# Shaping an antibody against a DUF7668 domain from Maribacter

The surface our antibody covers is a set of β-strands and their flanking loops on a DUF7668 domain-containing protein from Maribacter. It is rich in acidic side chains, with aromatic and other nonpolar patches among them. Every structure here is a model, and every statement about binding is a prediction from the modeled interface, with nothing measured.

Here is the target: MIDNDMHQLAYNLNNELLDYINHRNLNKLNSNYGITSAMFEEIEEVINDVGVDLKKVGLKIKGGKLLDIWEFDELNGYGVEVDLITINGERTDLTLITELDKVGEGYKLEYRQLGVM

And here is the starting antibody Fv: VH: DVQLQESGPSLVKPSQTLSLTCSVTGDSVSSNSWSWIRKFPGNRLEYMGYVFVSGSTNYNPSLKSRISITRDTSKNQYYLDLNSVTTEDTATYYCANLFLNYWGQGTLVTVSA VL: DIVLTQSPATLSVTPGNSVSLSCRASQSVGDKLHWYQQKSHESPRLLIKYAKTLVSGIPSRFSGSGSGTDFTLSINSVETEDFGMYFCQQRDSPNRTFGGGTKLEIK

In silico complex, binder last:
């Protein structure tokens, strides 16, 4: 069972990551999430392939129960699956997959993949 | 295009370990998350677990004590090991991606004495 | 674990008629309910995602409805290629689960 603080942390950090993606903040993507310009180009290709043009509309977390966080069985950390919609509310096929890894007394969000269902 | 292919023995004796390989082509095994699913006689499907892109795993609670999902990025493969099998583990085993929109062809494994 | 109960277990239909298949969840899964078709000797194929969204390439005679605990897969004017097994699957808990399936067969 994931407590409210962990769920809120995951939500806030995935929103921050999405904000950097939406605004093409390559400096922050790299410094905060280790996302190089080459990795971001791949992310954009996945988004474009599902028919979303980031230049016209951004992505946001689909509300309610669509942010899923699970503690891993064999590692000390959490997997996070984040279903995405467009800022104007249109459904996408995209799921952002991230992890919360323990670092000292806190957690760091790591980008893992952008999946398509 | 991503393609998944199961391989391994078709017959395993009770108490042994069932070991299967999923060979991935058209994508890197280290770039995605991957699942194992099985279908029992009588057409019941059971999600067995997955390995995340990071290598972390999550398993069906009914199998946690005897399942292991691992991968080998140099061979572009991932694996299922199921320990201490019984005849109730007879099933068709599928590899698939995390979202279950790409599936292998399936491989029937019979557990019998 | 979330239990998905599909009914009926078997549904016999004459091609050209329409059918509805039921999936009921033991607790709410929101819209994280997906429908798969599996024909003999084939792997499962995703038909409907997120309860209502038709997957690209799937014929428009398939549709999905429902949310929370009660879900329906509808097939308008069943064709001979539609016979086989249909499974619902949920993704709203740590342990993903499938329903027991509905066999669609020719009457």
């Amino acid at each position: 069972m994931i407590d409210n603080d962990m769920h809120q942390l995951a939500y806030n950090l995935n929103n921050e990551l999405l904000d950097y993606i939406n605004h093409r903040n390559l400096n922050k993507l790299n410094s905060n999430y280790g996302i190089t310009s080459a990795m971001f180009e791949e992310i954009e290709e996945v988004i474009n392939d599902v028919g979303v043009d980031l230049k016209k509309v951004g992505l946001k977390i689909k509300g309610g129960k669509l942010l899923d966080i699970w503690e891993f069985d064999e590692l000390n950390g959490y997997g996070v699956e984040v279903d995405l919609i467009t800022i104007n509310g249109e459904r996408t096929d995209l799921t952002l997959i991230t992890e919360l890894d323990k670092v000292g007394e806190g957690y760091k969000l790591e980008y893992r993949q952008l999946g398509v269902m | 295009d991503v393609q998944l292919q199961e391989s391994g023995p078709s017959l395993v004796k009770p108490s042994q370990t069932l070991s299967l390989t999923c060979s991935v082509t058209g994508d890197s095994v280290s770039s995605n998350s991957w699942s194992w699913i099985r279908k029992f006689p009588g057409n019941r499907l059971e999600y067995m677990g997955y390995v995340f892109v990071s290598g972390s795993t999550n398993y069906n609670p009914s199998l946690k004590s005897r399942i292991s999902i691992t991968r080998d990025t140099s061979k572009n493969q991932y694996y299922l090991d199921l320990n201490s099998v019984t005849t109730e583990d007879t099933a068709t085993y599928y590899c698939a991606n995390l979202f279950l929109n790409y599936w292998g062809q399936g491989t029937l494994v019979t557990v019998s004495a | 674990d979330i239990v998905l109960t599909q009914s009926p277990a078997t549904l016999s239909v004459t091609p050209g008629n329409s059918v509805s298949l039921s999936c009921r969840a033991s607790q709410s899964v929101g819209d994280k309910l997906h429908w798969y078709q599996q024909k003999s000797h084939e792997s499962p194929r995703l038909l409907i995602k997120y309860a209502k969204t038709l997957v690209s390439g799937i014929p428009s005679r398939f549709s999905g409805s429902g949310s929370g605990t009660d879900f329906t897969l509808s097939i308008n004017s069943v064709e001979t290629e539609d016979f086989g097994m249909y499974f619902c699957q949920q993704r709203d808990s740590p342990n993903r689960t499938f329903g027991g399936g509905t066999k669609l067969e020719i009457k």

Numbering runs sequentially along each chain, without an antibody numbering scheme. We compare each design with the parent sequence, meaning the best one so far.

## Light-chain serine 93 to phenylalanine

We begin in CDR-L3 with serine 93 to phenylalanine, which is predicted to be tolerated. The serine has no lasting contact, while the ring lies against the target's Asp68 and Trp70. However, light-chain Pro94 loses its contact with that tryptophan, so one contact may simply replace another. We keep the serine.

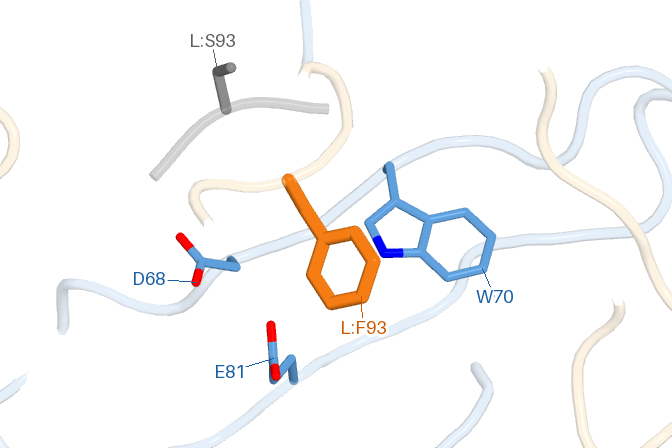
Light-chain serine 93 to phenylalanine near target Asp68, Trp70 and Glu81, with the old binder laid onto the new pose, the old side chain gray, the new one orange and target residues blue. Each close-up shows one of several predicted models, with close polar atoms joined by dashes; the text counts only contacts that most of the models share.

## Heavy-chain asparagine 32 to tyrosine, light-chain arginine 91 to tyrosine

With tyrosines replacing heavy-chain Asn32 and light-chain Arg91, computed binding goes down sharply. In the parent sequence, the asparagine hydrogen-bonds to target Gln113, and the arginine forms salt bridges with target Glu81 and Asp83. The new design cannot be placed reliably, so we have no new contacts to read. Removing a positive charge from that acidic patch is a plausible cause, though either change could be responsible.

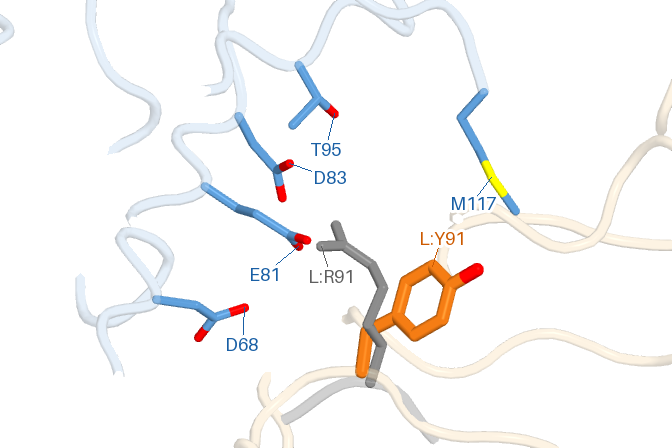
Light-chain arginine 91 to tyrosine, with target Asp68, Glu81 and Asp83.

## Heavy-chain asparagine 32 to leucine, light-chain arginine 96 to asparagine

Heavy-chain asparagine 32 to leucine, paired with light-chain arginine 96 to asparagine, is predicted to be harmless. The leucine only grazes target Gln113, and the salt bridge from light-chain position 96 to target Glu81 disappears. Light-chain Ser93 now hydrogen-bonds to that glutamate, perhaps compensating. With no gain, the parent sequence stands.

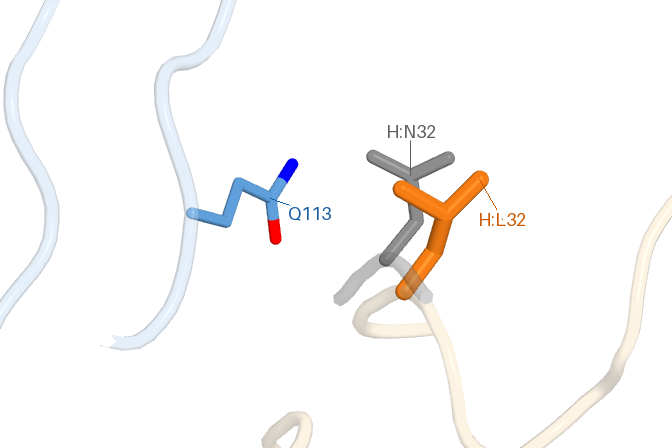
Heavy-chain asparagine 32 to leucine, beside target Gln113.

## Heavy-chain phenylalanine 52 to tyrosine and tyrosine 59 to isoleucine

Now take phenylalanine 52 to tyrosine and tyrosine 59 to isoleucine, both in CDR-H2. This design is expected to be a stronger binder. The ring at 52 still rests against target Phe72, Gly79, Ile97 and Glu99, and its new hydroxyl reaches the backbone of target Val80 and Thr98. Ile59 gives up the tyrosine's contacts with target Glu74 but keeps a backbone hydrogen bond to Asp73.

Adding hydrogen bonds while preserving the packing is an attractive explanation, but we cannot separate the two changes. Both go into the parent sequence.

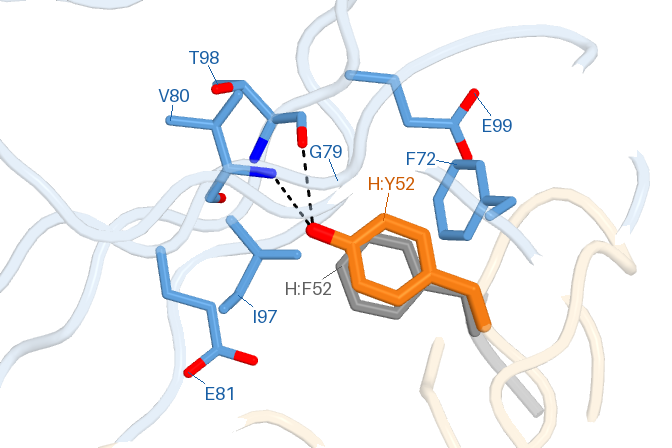
Heavy-chain phenylalanine 52 to tyrosine, among target Phe72, Val80, Ile97, Thr98 and Glu99.

## Heavy-chain threonine 57 to tyrosine

Threonine 57 to tyrosine, in the same loop, leaves computed binding about level. Both residues pair backbone to backbone with target Asp73 and hydrogen-bond to Glu74. The ring adds packing there, while heavy-chain Ser56 loses its bond to target Asn76. The threonine stays.

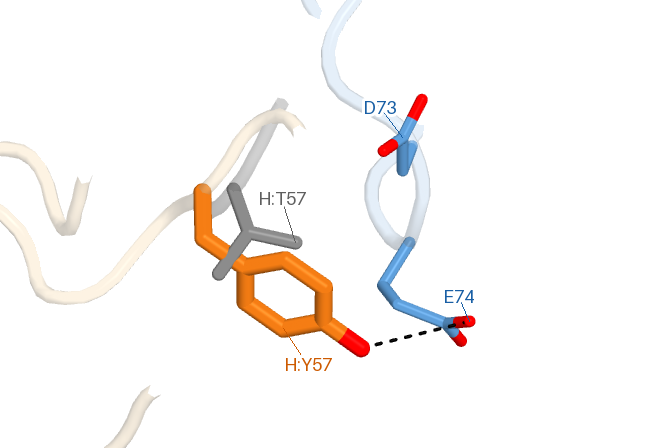
Heavy-chain threonine 57 to tyrosine, beside target Asp73 and Glu74.

## Heavy-chain asparagine 32 to serine

In CDR-H1, asparagine 32 to serine is predicted to be tolerated. The shorter side chain loses the hydrogen bond to target Gln113, which suggests that this bond contributes little. We leave the parent sequence as it is.

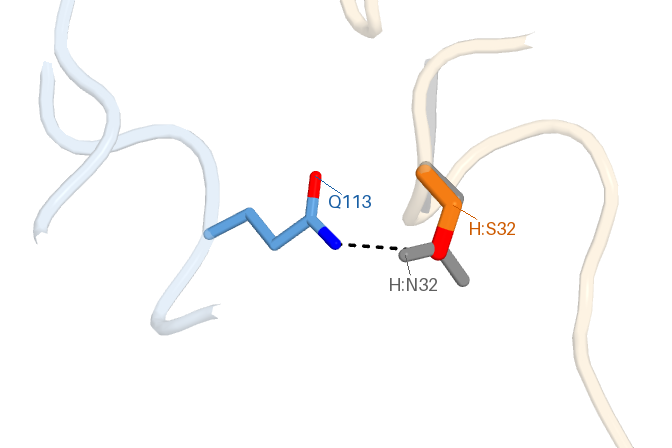
Heavy-chain asparagine 32 to serine, near target Gln113.

## Heavy-chain asparagine 58 to arginine, light-chain tyrosine 50 to leucine

Combining heavy-chain asparagine 58 to arginine with light-chain tyrosine 50 to leucine is computed to be unfavorable. The arginine reaches target Trp70, where the asparagine only skimmed residues 71 to 73. Meanwhile, the tyrosine's contacts with target Arg91 and Met117 dwindle to a faint touch on the arginine. Losing that broad aromatic face may be the cost, though this pair cannot prove it. We take neither change.

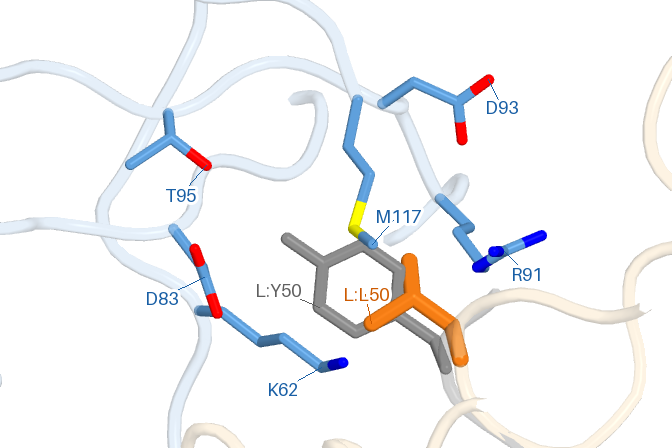
Light-chain tyrosine 50 to leucine, with target Asp83, Arg91 and Met117.

## Heavy-chain asparagine 58 to leucine, light-chain proline 94 to glycine

For heavy-chain asparagine 58 to leucine with light-chain proline 94 to glycine, the predicted effect is neutral. The leucine settles against target Trp70 as the glycine largely lets go of it. Light-chain Ser93 gains a backbone bond to target Asp68, but CDR-H2 loses bonds to target Asn76 and Thr98. These may cancel, and the parent sequence stays.

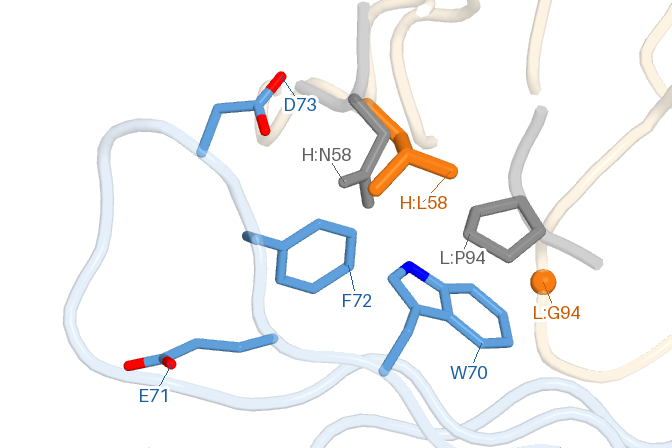
Heavy-chain asparagine 58 to leucine and light-chain proline 94 to glycine, around target Trp70, Glu71, Phe72 and Asp73.

## Heavy-chain phenylalanine 99 to methionine, light-chain serine 93 to isoleucine

Computed binding goes down with heavy-chain phenylalanine 99 to methionine plus light-chain serine 93 to isoleucine. The CDR-H3 phenylalanine spans target Thr95, Ile97, Gly115 and Met117, whereas methionine reaches only Thr95 and Ile97. The isoleucine adds contact with target Trp70. Since light-chain position 93 accepts even phenylalanine, I suspect the lost heavy-chain ring. We drop both changes.

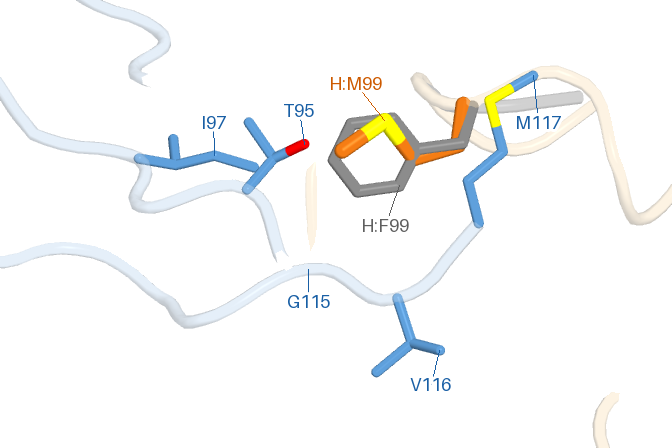
Heavy-chain phenylalanine 99 to methionine, with target Thr95, Ile97, Gly115 and Met117.

## Heavy-chain serine 33 to asparagine, light-chain aspartate 92 to glutamate

The design with heavy-chain serine 33 to asparagine and light-chain aspartate 92 to glutamate is expected to be a weaker binder. Position 33 loses its backbone hydrogen bond to target Gln113, and the glutamate, like the aspartate, sits near the negative charge of target Asp68. The pair thus removes a bond without relieving a likely repulsion, and we set it aside.

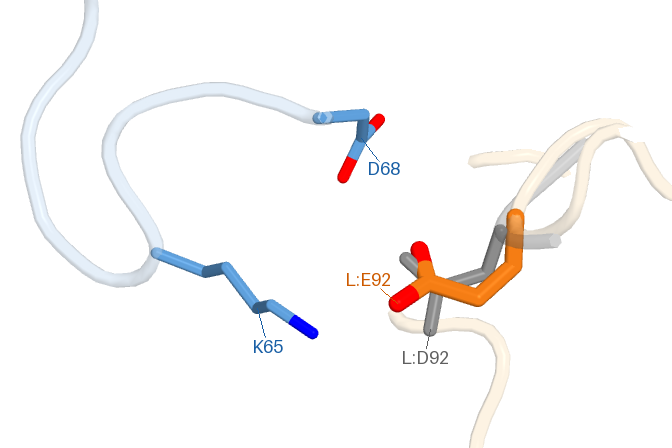
Light-chain aspartate 92 to glutamate, near target Lys65 and Asp68.

## Heavy-chain asparagine 101 to aspartate, light-chain serine 93 to alanine

Heavy-chain asparagine 101 to aspartate, together with light-chain serine 93 to alanine, is predicted to be damaging. The asparagine hydrogen-bonds to the backbone of target Val116. Aspartate has a similar shape but cannot donate a hydrogen bond, and the link disappears. The alanine forfeits only a glancing contact with target Trp70, making the aspartate the likelier cause. Neither is kept.

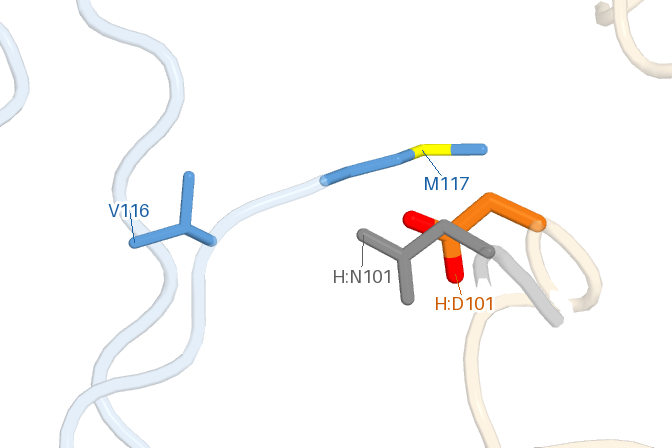
Heavy-chain asparagine 101 to aspartate, beside target Val116 and Met117.

## Light-chain serine 93 to glutamine

Serine 93 to glutamine makes little difference to computed binding. The serine hardly meets target Trp70, and the longer glutamine finds no stable partner. We stay with serine.

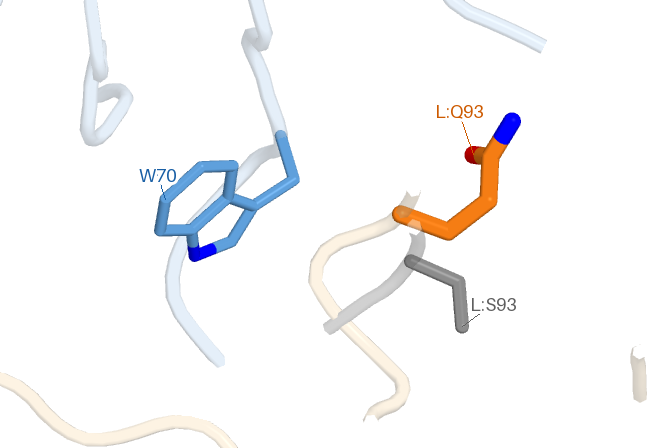
Light-chain serine 93 to glutamine, near target Trp70.

## Heavy-chain serine 56 to arginine

Back in CDR-H2, serine 56 to arginine is predicted to be advantageous. The serine touches target Phe72 and hydrogen-bonds to Asn76. Arginine keeps both partners, adds contact with Glu74 and the Asn76 backbone, and forms salt bridges with target Glu99 and Asp101. Its reach and charge appear to suit this acidic patch, despite target Arg112 nearby. Heavy-chain Tyr52 also trades its bond to target Thr98 for one to Glu81. This becomes the parent sequence.

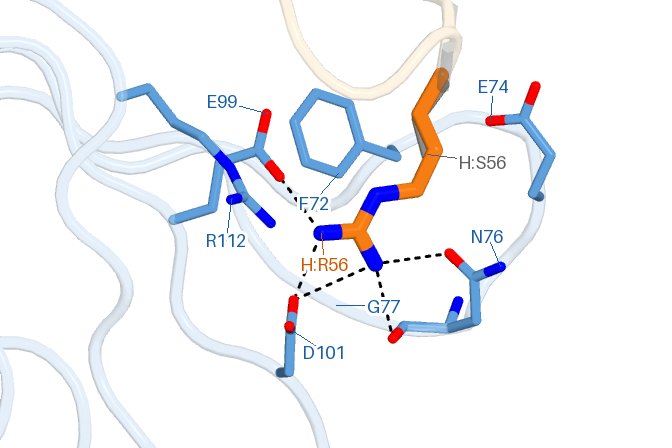
Heavy-chain serine 56 to arginine, among target Phe72, Asn76, Glu99, Asp101 and Arg112.

## Heavy-chain asparagine 32 to methionine

Asparagine 32 to methionine is predicted to be harmless. Packing against target Gln113 replaces the hydrogen bond, and heavy-chain Ser33 loses its backbone bond to the same residue. That bond therefore seems dispensable, at least here. We retain asparagine.

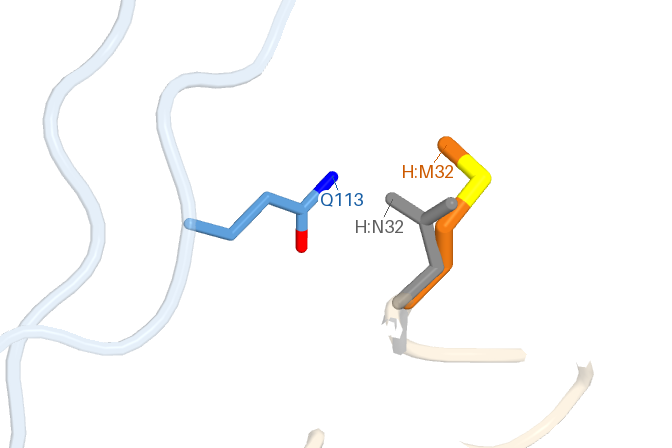
Heavy-chain asparagine 32 to methionine, beside target Gln113.

## Heavy-chain arginine 56 to leucine and threonine 57 to asparagine

Changing arginine 56 to leucine and threonine 57 to asparagine is computed to be strongly unfavorable. Leucine lies against target Phe72 and Leu75 but cannot replace the salt bridges or the bonds to Asn76. The asparagine loses the threonine's hydrogen bonds to target Asp73 and Glu74, including the backbone pairing. Much of this loop's polar attachment goes at once, which probably explains the size of the drop. The parent sequence stands.

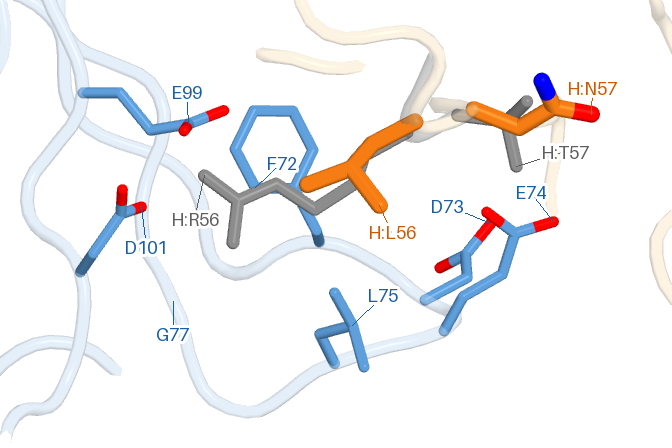
Heavy-chain arginine 56 to leucine and threonine 57 to asparagine, with target Phe72, Asp73, Glu74, Glu99 and Asp101.

## Light-chain aspartate 31 to glutamate

In CDR-L1, aspartate 31 to glutamate is predicted to be tolerated. The salt bridge to target Lys62 survives. The one to target Arg91 goes, but light-chain Thr53 gains a hydrogen bond to that arginine. Either acid seems to serve, and we keep aspartate.

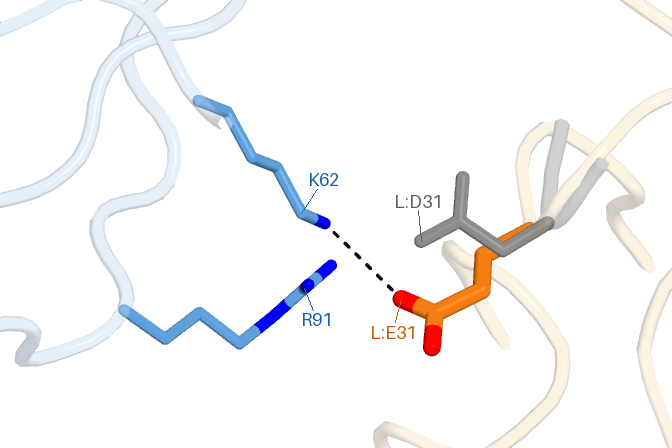
Light-chain aspartate 31 to glutamate, with target Lys62 and Arg91.

## Light-chain proline 94 to glycine

With proline 94 to glycine on its own, computed binding goes up. The proline's contact with target Trp70 mostly vanishes, but heavy-chain Tyr50 now hydrogen-bonds to the tryptophan and heavy-chain Tyr52 rests against it. A smaller, more flexible residue may let those tyrosines engage it, outweighing a few contacts lost elsewhere in CDR-H2.

Recall that this change was neutral alongside heavy-chain Leu58 in an earlier parent sequence, so context appears to matter. We carry the glycine forward.

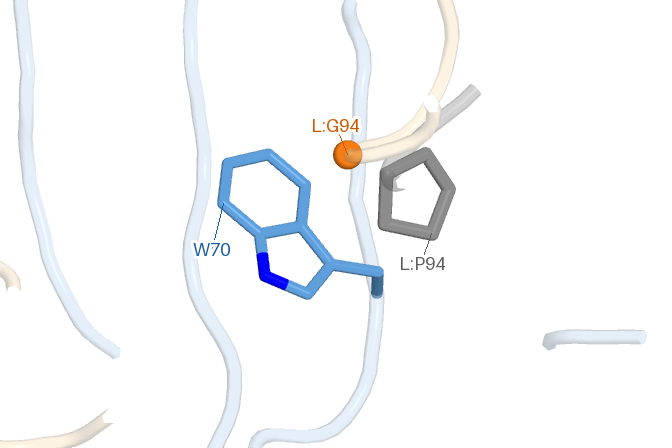
Light-chain proline 94 to glycine, beside target Trp70.

## Light-chain arginine 91 to lysine

Arginine 91 to lysine leaves computed binding essentially unchanged. Lysine keeps the salt bridges to target Asp68 and Glu81 and loses the one to Asp83. Set beside the design with tyrosine here, this suggests that positive charge matters more than the exact side chain. The arginine stays.

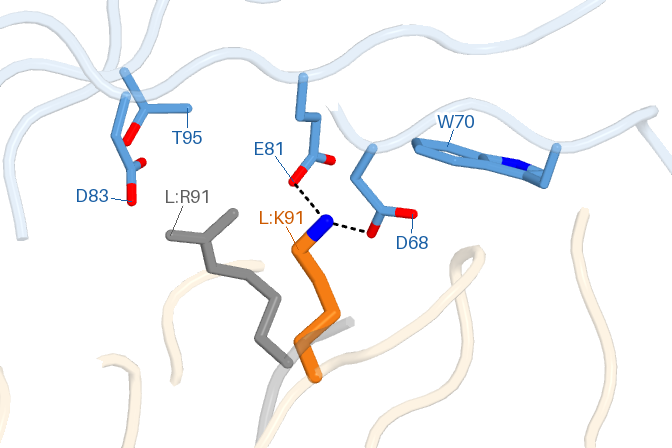
Light-chain arginine 91 to lysine, with target Asp68, Glu81 and Asp83.

## What this target wants from a binder

Our best design carries heavy-chain Tyr52, Arg56 and Ile59 with light-chain Gly94. It is expected to be a much stronger binder than the starting antibody, and its interface is modeled with confidence.

Its sequence is: VH: DVQLQESGPSLVKPSQTLSLTCSVTGDSVSSNSWSWIRKFPGNRLEYMGYVYVSGRTNINPSLKSRISITRDTSKNQYYLDLNSVTTEDTATYYCANLFLNYWGQGTLVTVSA VL: DIVLTQSPATLSVTPGNSVSLSCRASQSVGDKLHWYQQKSHESPRLLIKYAKTLVSGIPSRFSGSGSGTDFTLSINSVETEDFGMYFCQQRDSGNRTFGGGTKLEIK

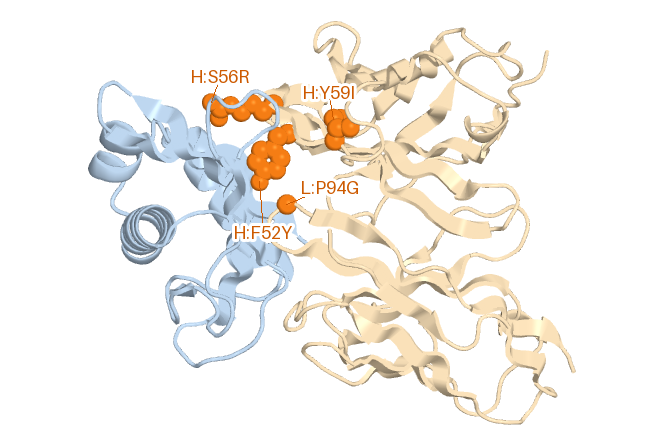
The whole final complex, with the target pale blue, the binder pale orange and side chains that differ from the start as orange spheres.

The predictions favor long, positive side chains facing the target's acids: arginine at heavy-chain 56 for Glu99 and Asp101, and arginine or lysine at light-chain 91 for the patch around Glu81. They favor heavy-chain Thr57, or a tyrosine that keeps its backbone pairing with target Asp73.

On the nonpolar patches, they favor rings: heavy-chain Tyr52, which arrives together with Ile59, by target Phe72 and Ile97, and heavy-chain Phe99 and light-chain Tyr50 around target Met117. They also favor a hydrogen-bond donor at heavy-chain 101 for the target's Val116 backbone, and glycine at light-chain 94, which seems to open target Trp70 to the heavy chain. Heavy-chain 32 and light-chain 93 accept several side chains without predicted gain.

The things to avoid come from paired changes, so they are less certain. The predictions disfavor removing the positive charge at heavy-chain 56 or light-chain 91, trading the rings around Met117 for aliphatic side chains, and putting an acid at heavy-chain 101. They also disfavor combining heavy-chain Asn33 with light-chain Glu92.